The binder covers a largely acidic surface on a PRD domain-containing protein from Erysipelothrix: one face of a helix, the loop that follows it, and the end of a neighbouring helix. The binder is a nanobody, and numbering runs sequentially along each chain, without an antibody scheme. All structures and binding effects here are computed, so experiments might show something different.

Target sequence: MEERLKVLRENNIIDQDVHDYCLNVYEGIIKREGLDSSAAEVLLTHLAMATQRIRNDDVVNAMDDFILDEIKMFADFERVQVLTTEILTDGVVEFPDSEMQFIWLHLSNVLRENGGDN

Starting nanobody: QVQLAESGGGLVQAGGSLRLSCAASGRISNFQVMGWFRQAPGKERDFVAGINWRDGSTYYADSVKGRFTITRDNYKNTLYLQMDSLKPEDTAVYYCKGLLRDPGTRYARPVWGQGTLVTVSS

Structure prediction before any mutation:
Amino acid sequence: MEERLKVLRENNIIDQDVHDYCLNVYEGIIKREGLDSSAAEVLLTHLAMATQRIRNDDVVNAMDDFILDEIKMFADFERVQVLTTEILTDGVVEFPDSEMQFIWLHLSNVLRENGGDN
Amino acid sequence: QVQLAESGGGLVQAGGSLRLSCAASGRISNFQVMGWFRQAPGKERDFVAGINWRDGSTYYADSVKGRFTITRDNYKNTLYLQMDSLKPEDTAVYYCKGLLRDPGTRYARPVWGQGTLVTVSS
């Protein structure tokens, strides 16, 4: 996990405070919750790229409503929202709804891969 | 410079109630998301409850669901945490935190309060 964030930083793909933010999410949230997995690596890579994209004022399109509805029907969606809220409150950018929806998607995959409930 | 200040902590017996307040020195609506965190002695800070400022959605850690209620008051510029059915394991310093938006940009930054101590005796 740390090595991937280090590579992004060393290649100037993300700024230092974006790197530090994502590392803090890994250490303070992901590891604490027992969610360290390949899906968590995908989540944190996405978080790093999304945060830098937002900082560069690059906007992504909103998720397809059908996919969004599937995410909201996930049995553990309330925990997805709790974890997203905690992640956002450590942030360095204001997250638009479109980016938050992708965080929901990646967290849903993390929770599914780790057998679910936190 | 926007600051957050907690109040309402104190000593209470198990089963009792407290209401924490978090006053903002700037407009509290300038936060995208706000929440309460707590830190027990020798432990890391844990999430307690949060509120998304845009839609008013609230979120709770499993350990406090059904016992704690987060609310906001834009008129008083204050975030609240109503804590009912308190247990000794709720003993901690409670912190208010928010993600403060920089208007007109996508930049934001975390802002922490100083903390207020809650002690729950058995």

At the start, binder Val33, Phe47 and Tyr59 lie along the target helix between Gln81 and Thr89. In CDR3, binder Arg106 and Ala108 make backbone hydrogen bonds to the target loop at Glu94 and Val92. Binder Arg54, Arg101 and Arg106 form salt bridges with target Glu94, while binder Lys65 and Lys97 pair with target Glu78 and Asp90. Each step alters the best design so far, called the baseline.

Step 1 changes Arg54 to Gly, Arg106 to Ile and Pro110 to Leu. Arg54 pairs with target Glu94 and Asp97, Arg106 lies against target Ile54, Glu94 and Pro96, and Pro110 rests on target Asp90. Predicted binding is far weaker, and the nanobody cannot be placed reliably. Removing positive charges from an acidic site is a plausible cause.

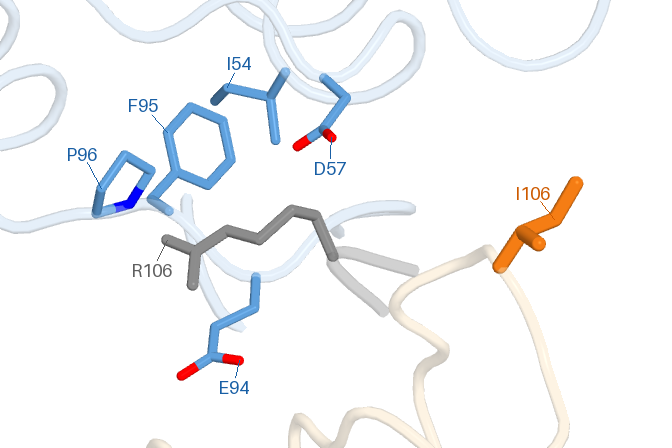
Arg106 to Ile is overlaid on the earlier pose, with the old side chain gray, the new one orange, and target residues including Ile54, Glu94 and Pro96 blue. Throughout, dashed lines are the polar contacts of just the one model drawn; the text follows the consensus of the predictions, so the two can differ.

Step 2 changes Tyr59 to Phe in CDR2, and Leu99 to Pro and Arg101 to Pro in CDR3. Tyr59 touches target Gln81 and Thr85, Leu99 touches target Gly91, and Arg101 pairs with target Glu94. Predicted binding is stronger, and all three changes enter the baseline. Phe59 adds target Val82, and Pro99 and framework Phe37 settle against target Thr89. Pro101 still touches target Glu94, though the salt bridges from positions 101 and 106 are gone. The prolines may compensate by stiffening CDR3, but no change is tested alone.

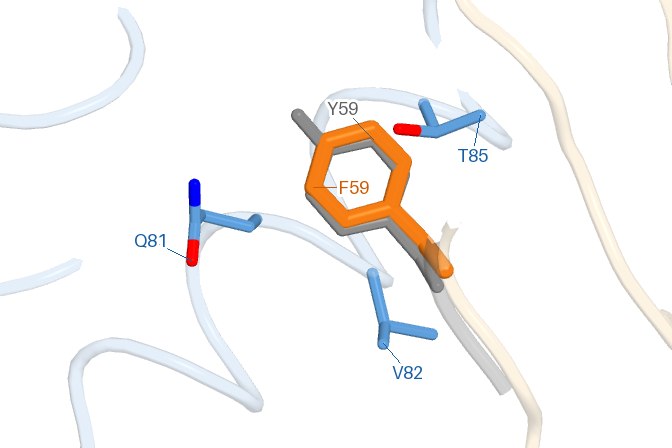
Tyr59 to Phe is shown beside target Gln81, Val82 and Thr85.

Step 3 changes Arg54 to Ile, Arg109 to Asp and Pro110 to Asp. In this baseline Arg54 only grazes target Glu94 and Phe95, Arg109 brushes target Gly91, and Pro110 sits on target Asp90. The prediction is for much weaker binding, with no dependable pose. The binder becomes markedly more negative, so the acidic surface probably repels it.

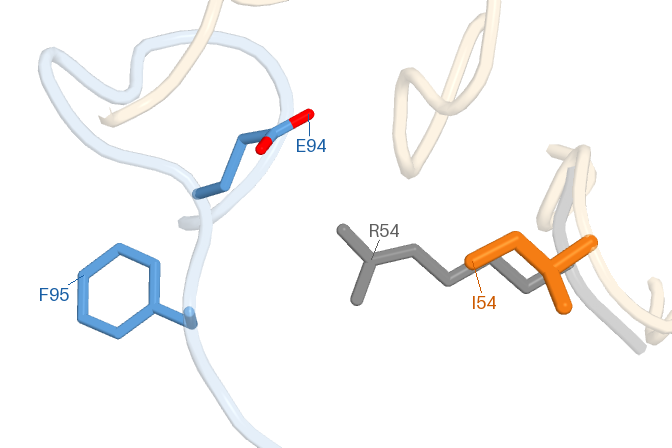
Arg54 to Ile is overlaid on the earlier pose near target Glu94 and Phe95.

In step 4 the changes are Gly35 to Lys in CDR1, and Gly98 to Met and Tyr107 to Phe in CDR3. Both glycines lightly contact target Thr89, and Tyr107 leans on target Arg55. Predicted binding weakens sharply, and no clear arrangement emerges. Long side chains may not fit where the glycines sit.

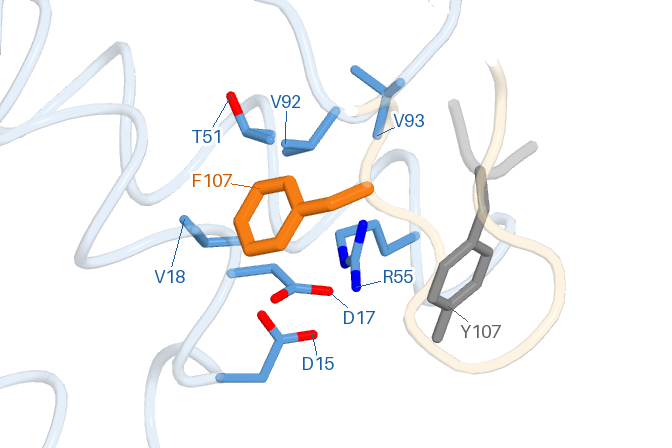
Tyr107 to Phe is overlaid on the earlier pose among target Asp17, Arg55, Val92 and Val93.

Step 5 stays within CDR3: Pro101 to Met, Tyr107 to Ile and Pro110 to Asn. The old residues meet target Glu94, Arg55 and Asp90, respectively. Binding is predicted to be far weaker, and the new contacts are uncertain. Losing two prolines could loosen the loop, and isoleucine lacks the flat ring that suits an arginine neighbour.

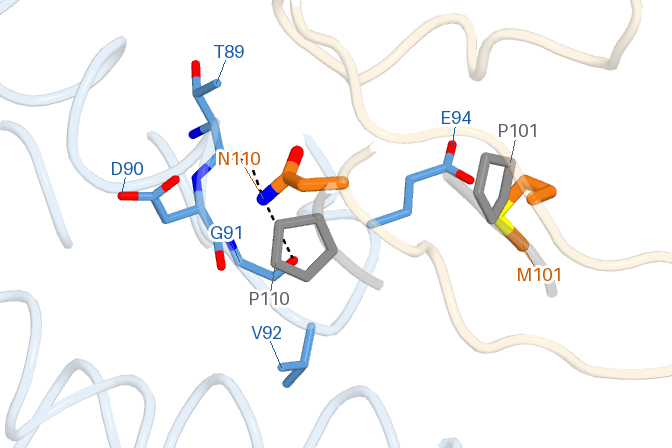
Pro110 to Asn and Pro101 to Met appear with target Asp90, Gly91 and Glu94.

Step 6 changes Phe59 to Gly, Pro99 to Ile and Arg109 to His. Phe59 covers target Gln81, Val82 and Thr85, Pro99 meets target Thr89, and Arg109 skims target Gly91. The result is much weaker predicted binding. The nanobody shifts: Gly59 hardly reaches the helix, Ile99 moves to target Val93 and Glu94, and His109 has no lasting partner. Binder Phe47 also leaves target Val82 and Thr85 for Thr89, suggesting that the ring at 59 helps seat this side of the nanobody.

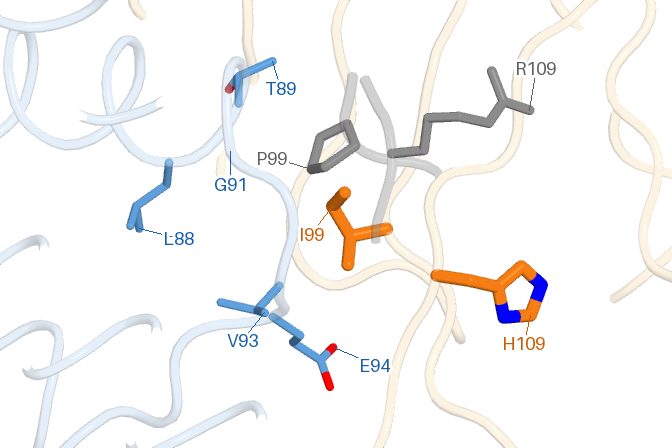
Pro99 to Ile and Arg109 to His appear with target Thr89, Gly91, Val93 and Glu94.

Step 7 combines Met34 to Val, Phe59 to Leu and Pro110 to Leu. Met34, in CDR1, just reaches target Thr89, while Phe59 lies on the helix and Pro110 on target Asp90. Predicted binding is far weaker, without a trustworthy pose. Position 34 usually points into a nanobody's core, so altered internal packing may add to any loss at the interface.

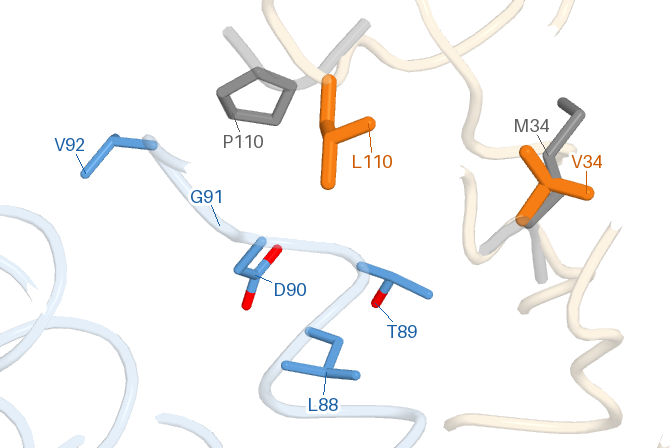
Pro110 to Leu and Met34 to Val are overlaid on the earlier pose along target Leu88 through Val92.

Step 8 changes Gln32 to Lys and Val33 to Ile in CDR1, and Ser57 to Gly in CDR2. Gln32 hydrogen-bonds to the backbone of target Phe95, Val33 nestles against target Leu88 and Thr89, and Ser57 has no stable contact. Modelled binding comes out much weaker. Ile33 keeps the same partners and Gly57 gains none, but Lys32 only skims the target loop. Binder Arg106 also loses its backbone bond to target Glu94 and its contact with target Ile54. The missing hydrogen bonds are a likely cause, which an added positive charge does not offset.

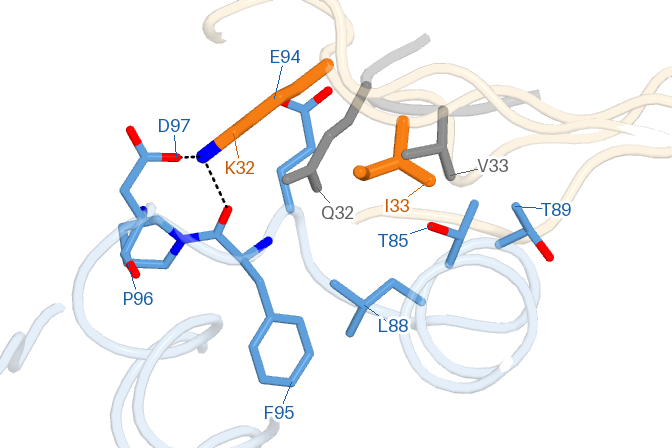
Gln32 to Lys and Val33 to Ile appear with target Leu88, Thr89, Glu94 and Phe95.

Step 9 brings Asn30 to Tyr, Phe59 to Met and Pro110 to Leu. Asn30, in CDR1, brushes target Glu94, Phe59 covers the helix, and Pro110 meets target Asp90. Predicted binding is far weaker, and the placement is unreliable. Leu110 recurs from steps 1 and 7, which casts suspicion on it without isolating its effect.

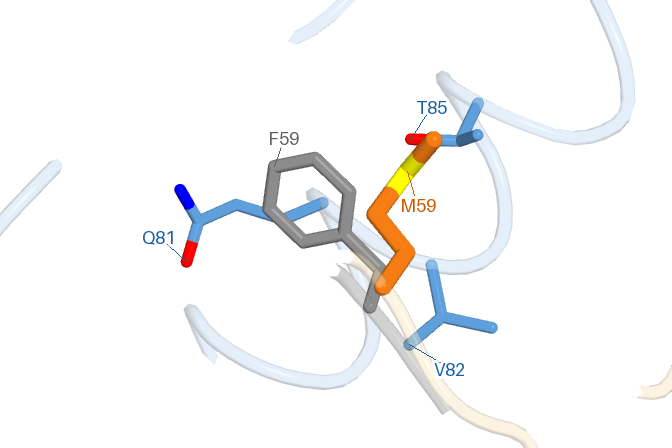
Phe59 to Met is overlaid on the earlier pose beside target Gln81, Val82 and Thr85.

Step 10 changes Phe59 to Leu, Tyr107 to Asn and Ala108 to Leu. Phe59 lies on the helix, Tyr107 on target Arg55, and Ala108 on target Val92 and Val93. Here predicted binding is weaker. Leu108 keeps the backbone bond and extends to target Glu94, but Leu59 loses target Thr85 and Asn107 scarcely reaches target Arg55. Binder Phe37 also lets go of target Glu86 and Thr89. The smaller replacements seem to cover less surface than the rings.

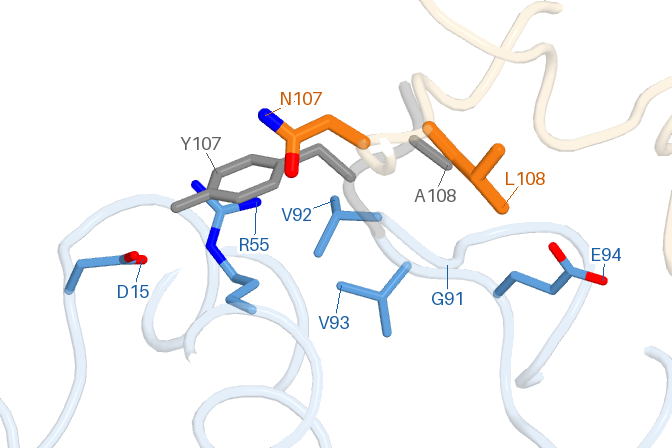
Ala108 to Leu and Tyr107 to Asn appear with target Arg55, Val92, Val93 and Glu94.

In step 11 the changes are Val33 to Tyr, Ala108 to Thr and Pro110 to Gly. Val33 touches target Leu88 and Thr89, Ala108 bonds to target Val92, and Pro110 rests on target Asp90. Far weaker binding is predicted, with no settled pose. Flexible glycine in place of proline may unsettle the stretch of CDR3 that pairs with the target loop.

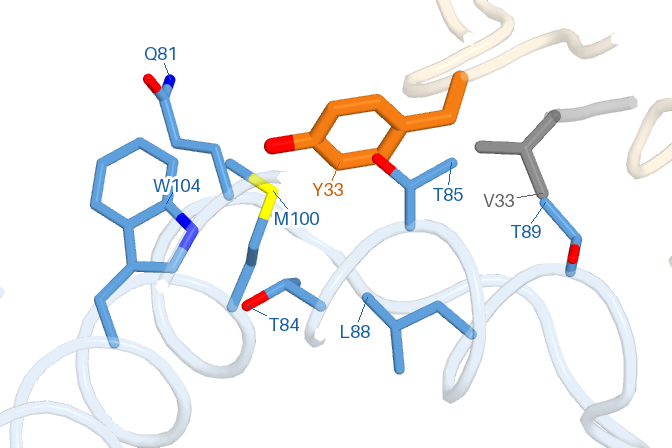
Val33 to Tyr is shown near target Thr85, Leu88, Thr89 and Met100.

Step 12 changes Gly50 to Gln, Tyr107 to Arg and Ala108 to Tyr. Gly50, in CDR2, grazes target Thr85, Tyr107 meets target Arg55, and Ala108 lies along target Val92 and Val93. Predicted binding becomes much weaker, and contacts cannot be assigned. Crowding at 50 or 108 could contribute, as could repulsion between binder Arg107 and target Arg55.

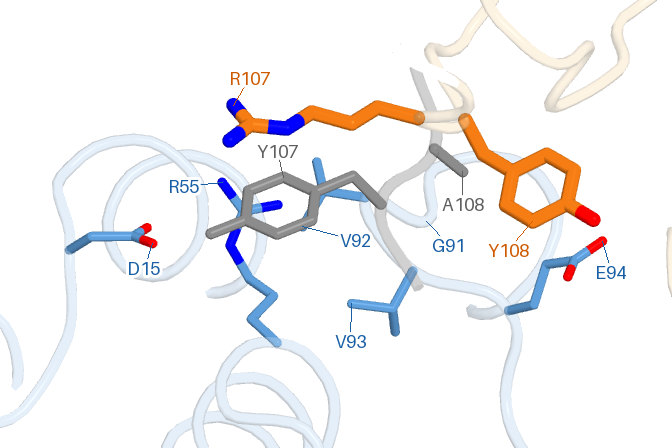
Ala108 to Tyr and Tyr107 to Arg are overlaid on the earlier pose near target Arg55, Val92 and Val93.

Step 13 changes Ile28 to Leu, Phe59 to Tyr and Pro101 to Arg, the latter two restoring starting residues. Ile28, in CDR1, has no lasting target contact, Phe59 covers the helix, and Pro101 touches target Glu94. Binding is predicted to be stronger, and this design becomes the baseline. Arg101 regains its salt bridge with target Glu94, Tyr59 keeps the partners of Phe59, and Leu28 finds none. Binder Pro99 adds target Gly91, binder Arg106 regains target Pro96, and binder Tyr107 hydrogen-bonds to the backbone of target Arg55. The restored charge pair is an appealing explanation, though the three changes cannot be separated.

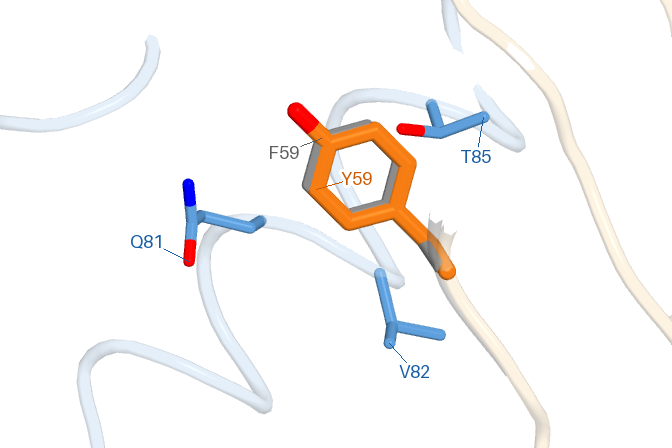
Phe59 to Tyr is shown beside target Gln81, Val82 and Thr85.

Step 14 combines Val33 to Tyr, Pro99 to Leu and Tyr107 to Glu. Val33 meets target Leu88 and Thr89, Pro99 meets target Thr89 and Gly91, and Tyr107 holds target Arg55. Predicted binding weakens. Tyr33 and Leu99 keep those partners, and Glu107 forms a salt bridge with target Arg55 but lies near target Asp17. That repulsion may cancel the gain, and binder Phe37 and Phe47 also lose some contact with the helix.

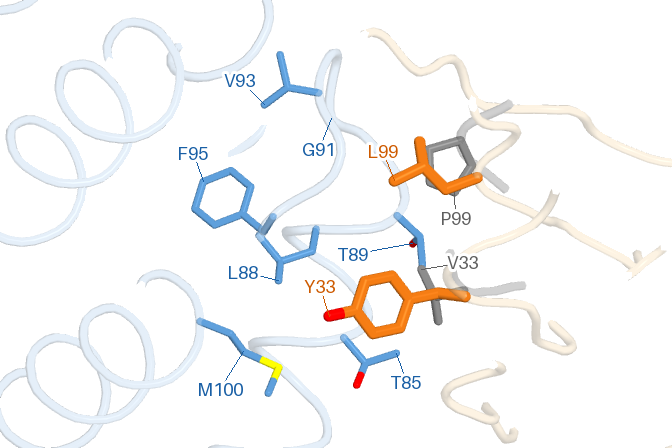
Val33 to Tyr and Pro99 to Leu appear with target Leu88, Thr89 and Gly91.

Step 15 changes Val33 to Leu, Arg101 to Asn and Tyr107 to Arg. Val33 sits on target Leu88 and Thr89, Arg101 pairs with target Glu94, and Tyr107 lies against target Arg55. Computed binding is far weaker. Leu33 retains only target Leu88, Asn101 trades the salt bridge for a hydrogen bond, and Arg107 presses a positive charge against target Arg55. Poorer charge matching probably contributes.

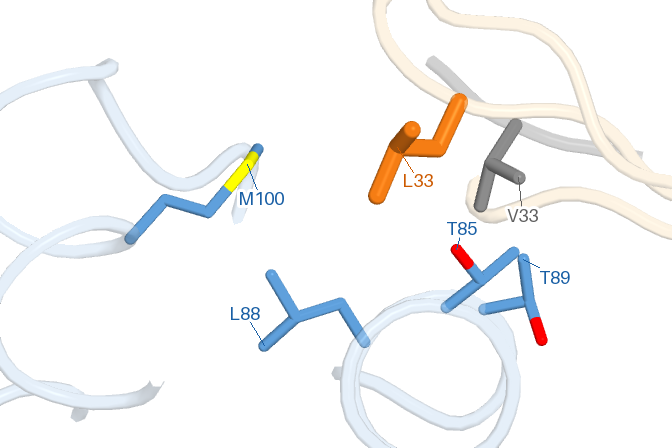
Val33 to Leu is shown with target Thr85, Leu88, Thr89 and Met100.

Step 16 changes Gly35 to Tyr, Tyr59 to His and Tyr107 to Phe. Gly35 brushes target Thr89, Tyr59 spans target Gln81, Val82 and Thr85, and Tyr107 bonds to the backbone of target Arg55. Predicted binding is much weaker, and no reliable complex emerges. A ring at 35 may crowd the helix, and Phe107 has no hydroxyl to offer a hydrogen bond.

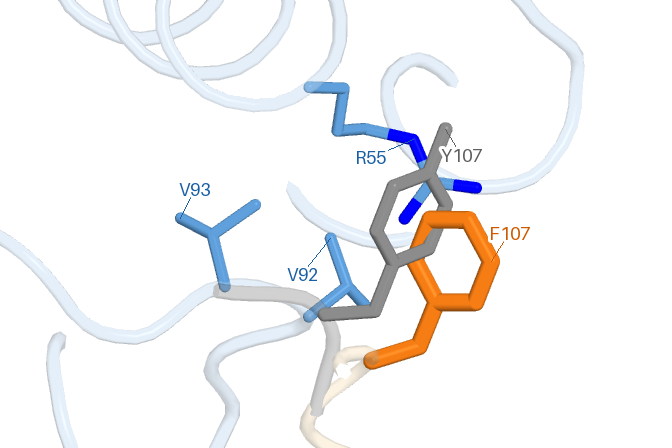
Tyr107 to Phe is overlaid on the earlier pose near target Arg55, Val92 and Val93.

The best design overall comes from step 13: QVQLAESGGGLVQAGGSLRLSCAASGRLSNFQVMGWFRQAPGKERDFVAGINWRDGSTYYADSVKGRFTITRDNYKNTLYLQMDSLKPEDTAVYYCKGPLRDPGTRYARPVWGQGTLVTVSS

It differs from the start only by Ile28 to Leu and Leu99 to Pro, yet its predicted binding is far stronger and its interface is modelled with confidence. Pro99 is the likelier contributor because it touches the target, but neither change is tested alone.

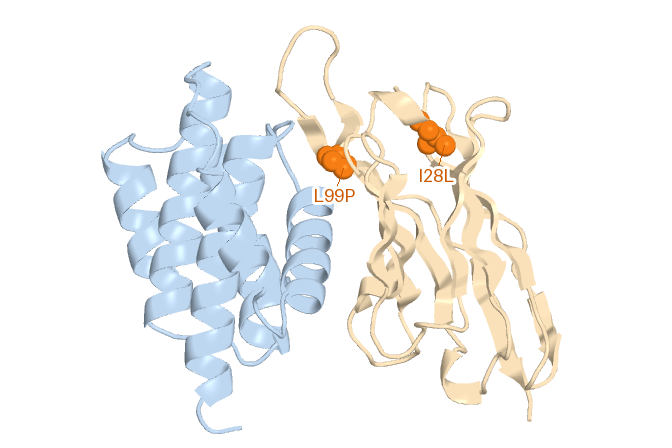
The whole final complex is shown with the target pale blue, the binder pale orange, and binder Leu28 and Pro99 as orange spheres.

On the target helix, the predictions favor aromatic binder residues at 37, 47 and 59, a compact valine at 33, and proline at 99 beside target Thr89. They favor positive charges placed against particular acids: binder Arg54 and Arg101 at target Glu94, binder Lys65 at target Glu78, and binder Lys97 at target Asp90. Binder Gln32, Arg106 and Ala108 hold the backbone of the target loop by hydrogen bonds. Binder Tyr107 offers target Arg55 a neutral ring and a hydroxyl, in a spot where either charge meets a like-charged neighbour.

The predictions disfavor stripping away the arginines, adding acids to CDR3, or putting bulky side chains in place of binder Gly35, Gly50 and Gly98. They also favor keeping binder Pro110 against target Asp90, since every variant lacking it has no reliable pose. Because the changes always come in groups, these preferences are inferred from patterns across the steps and from the modelled contacts.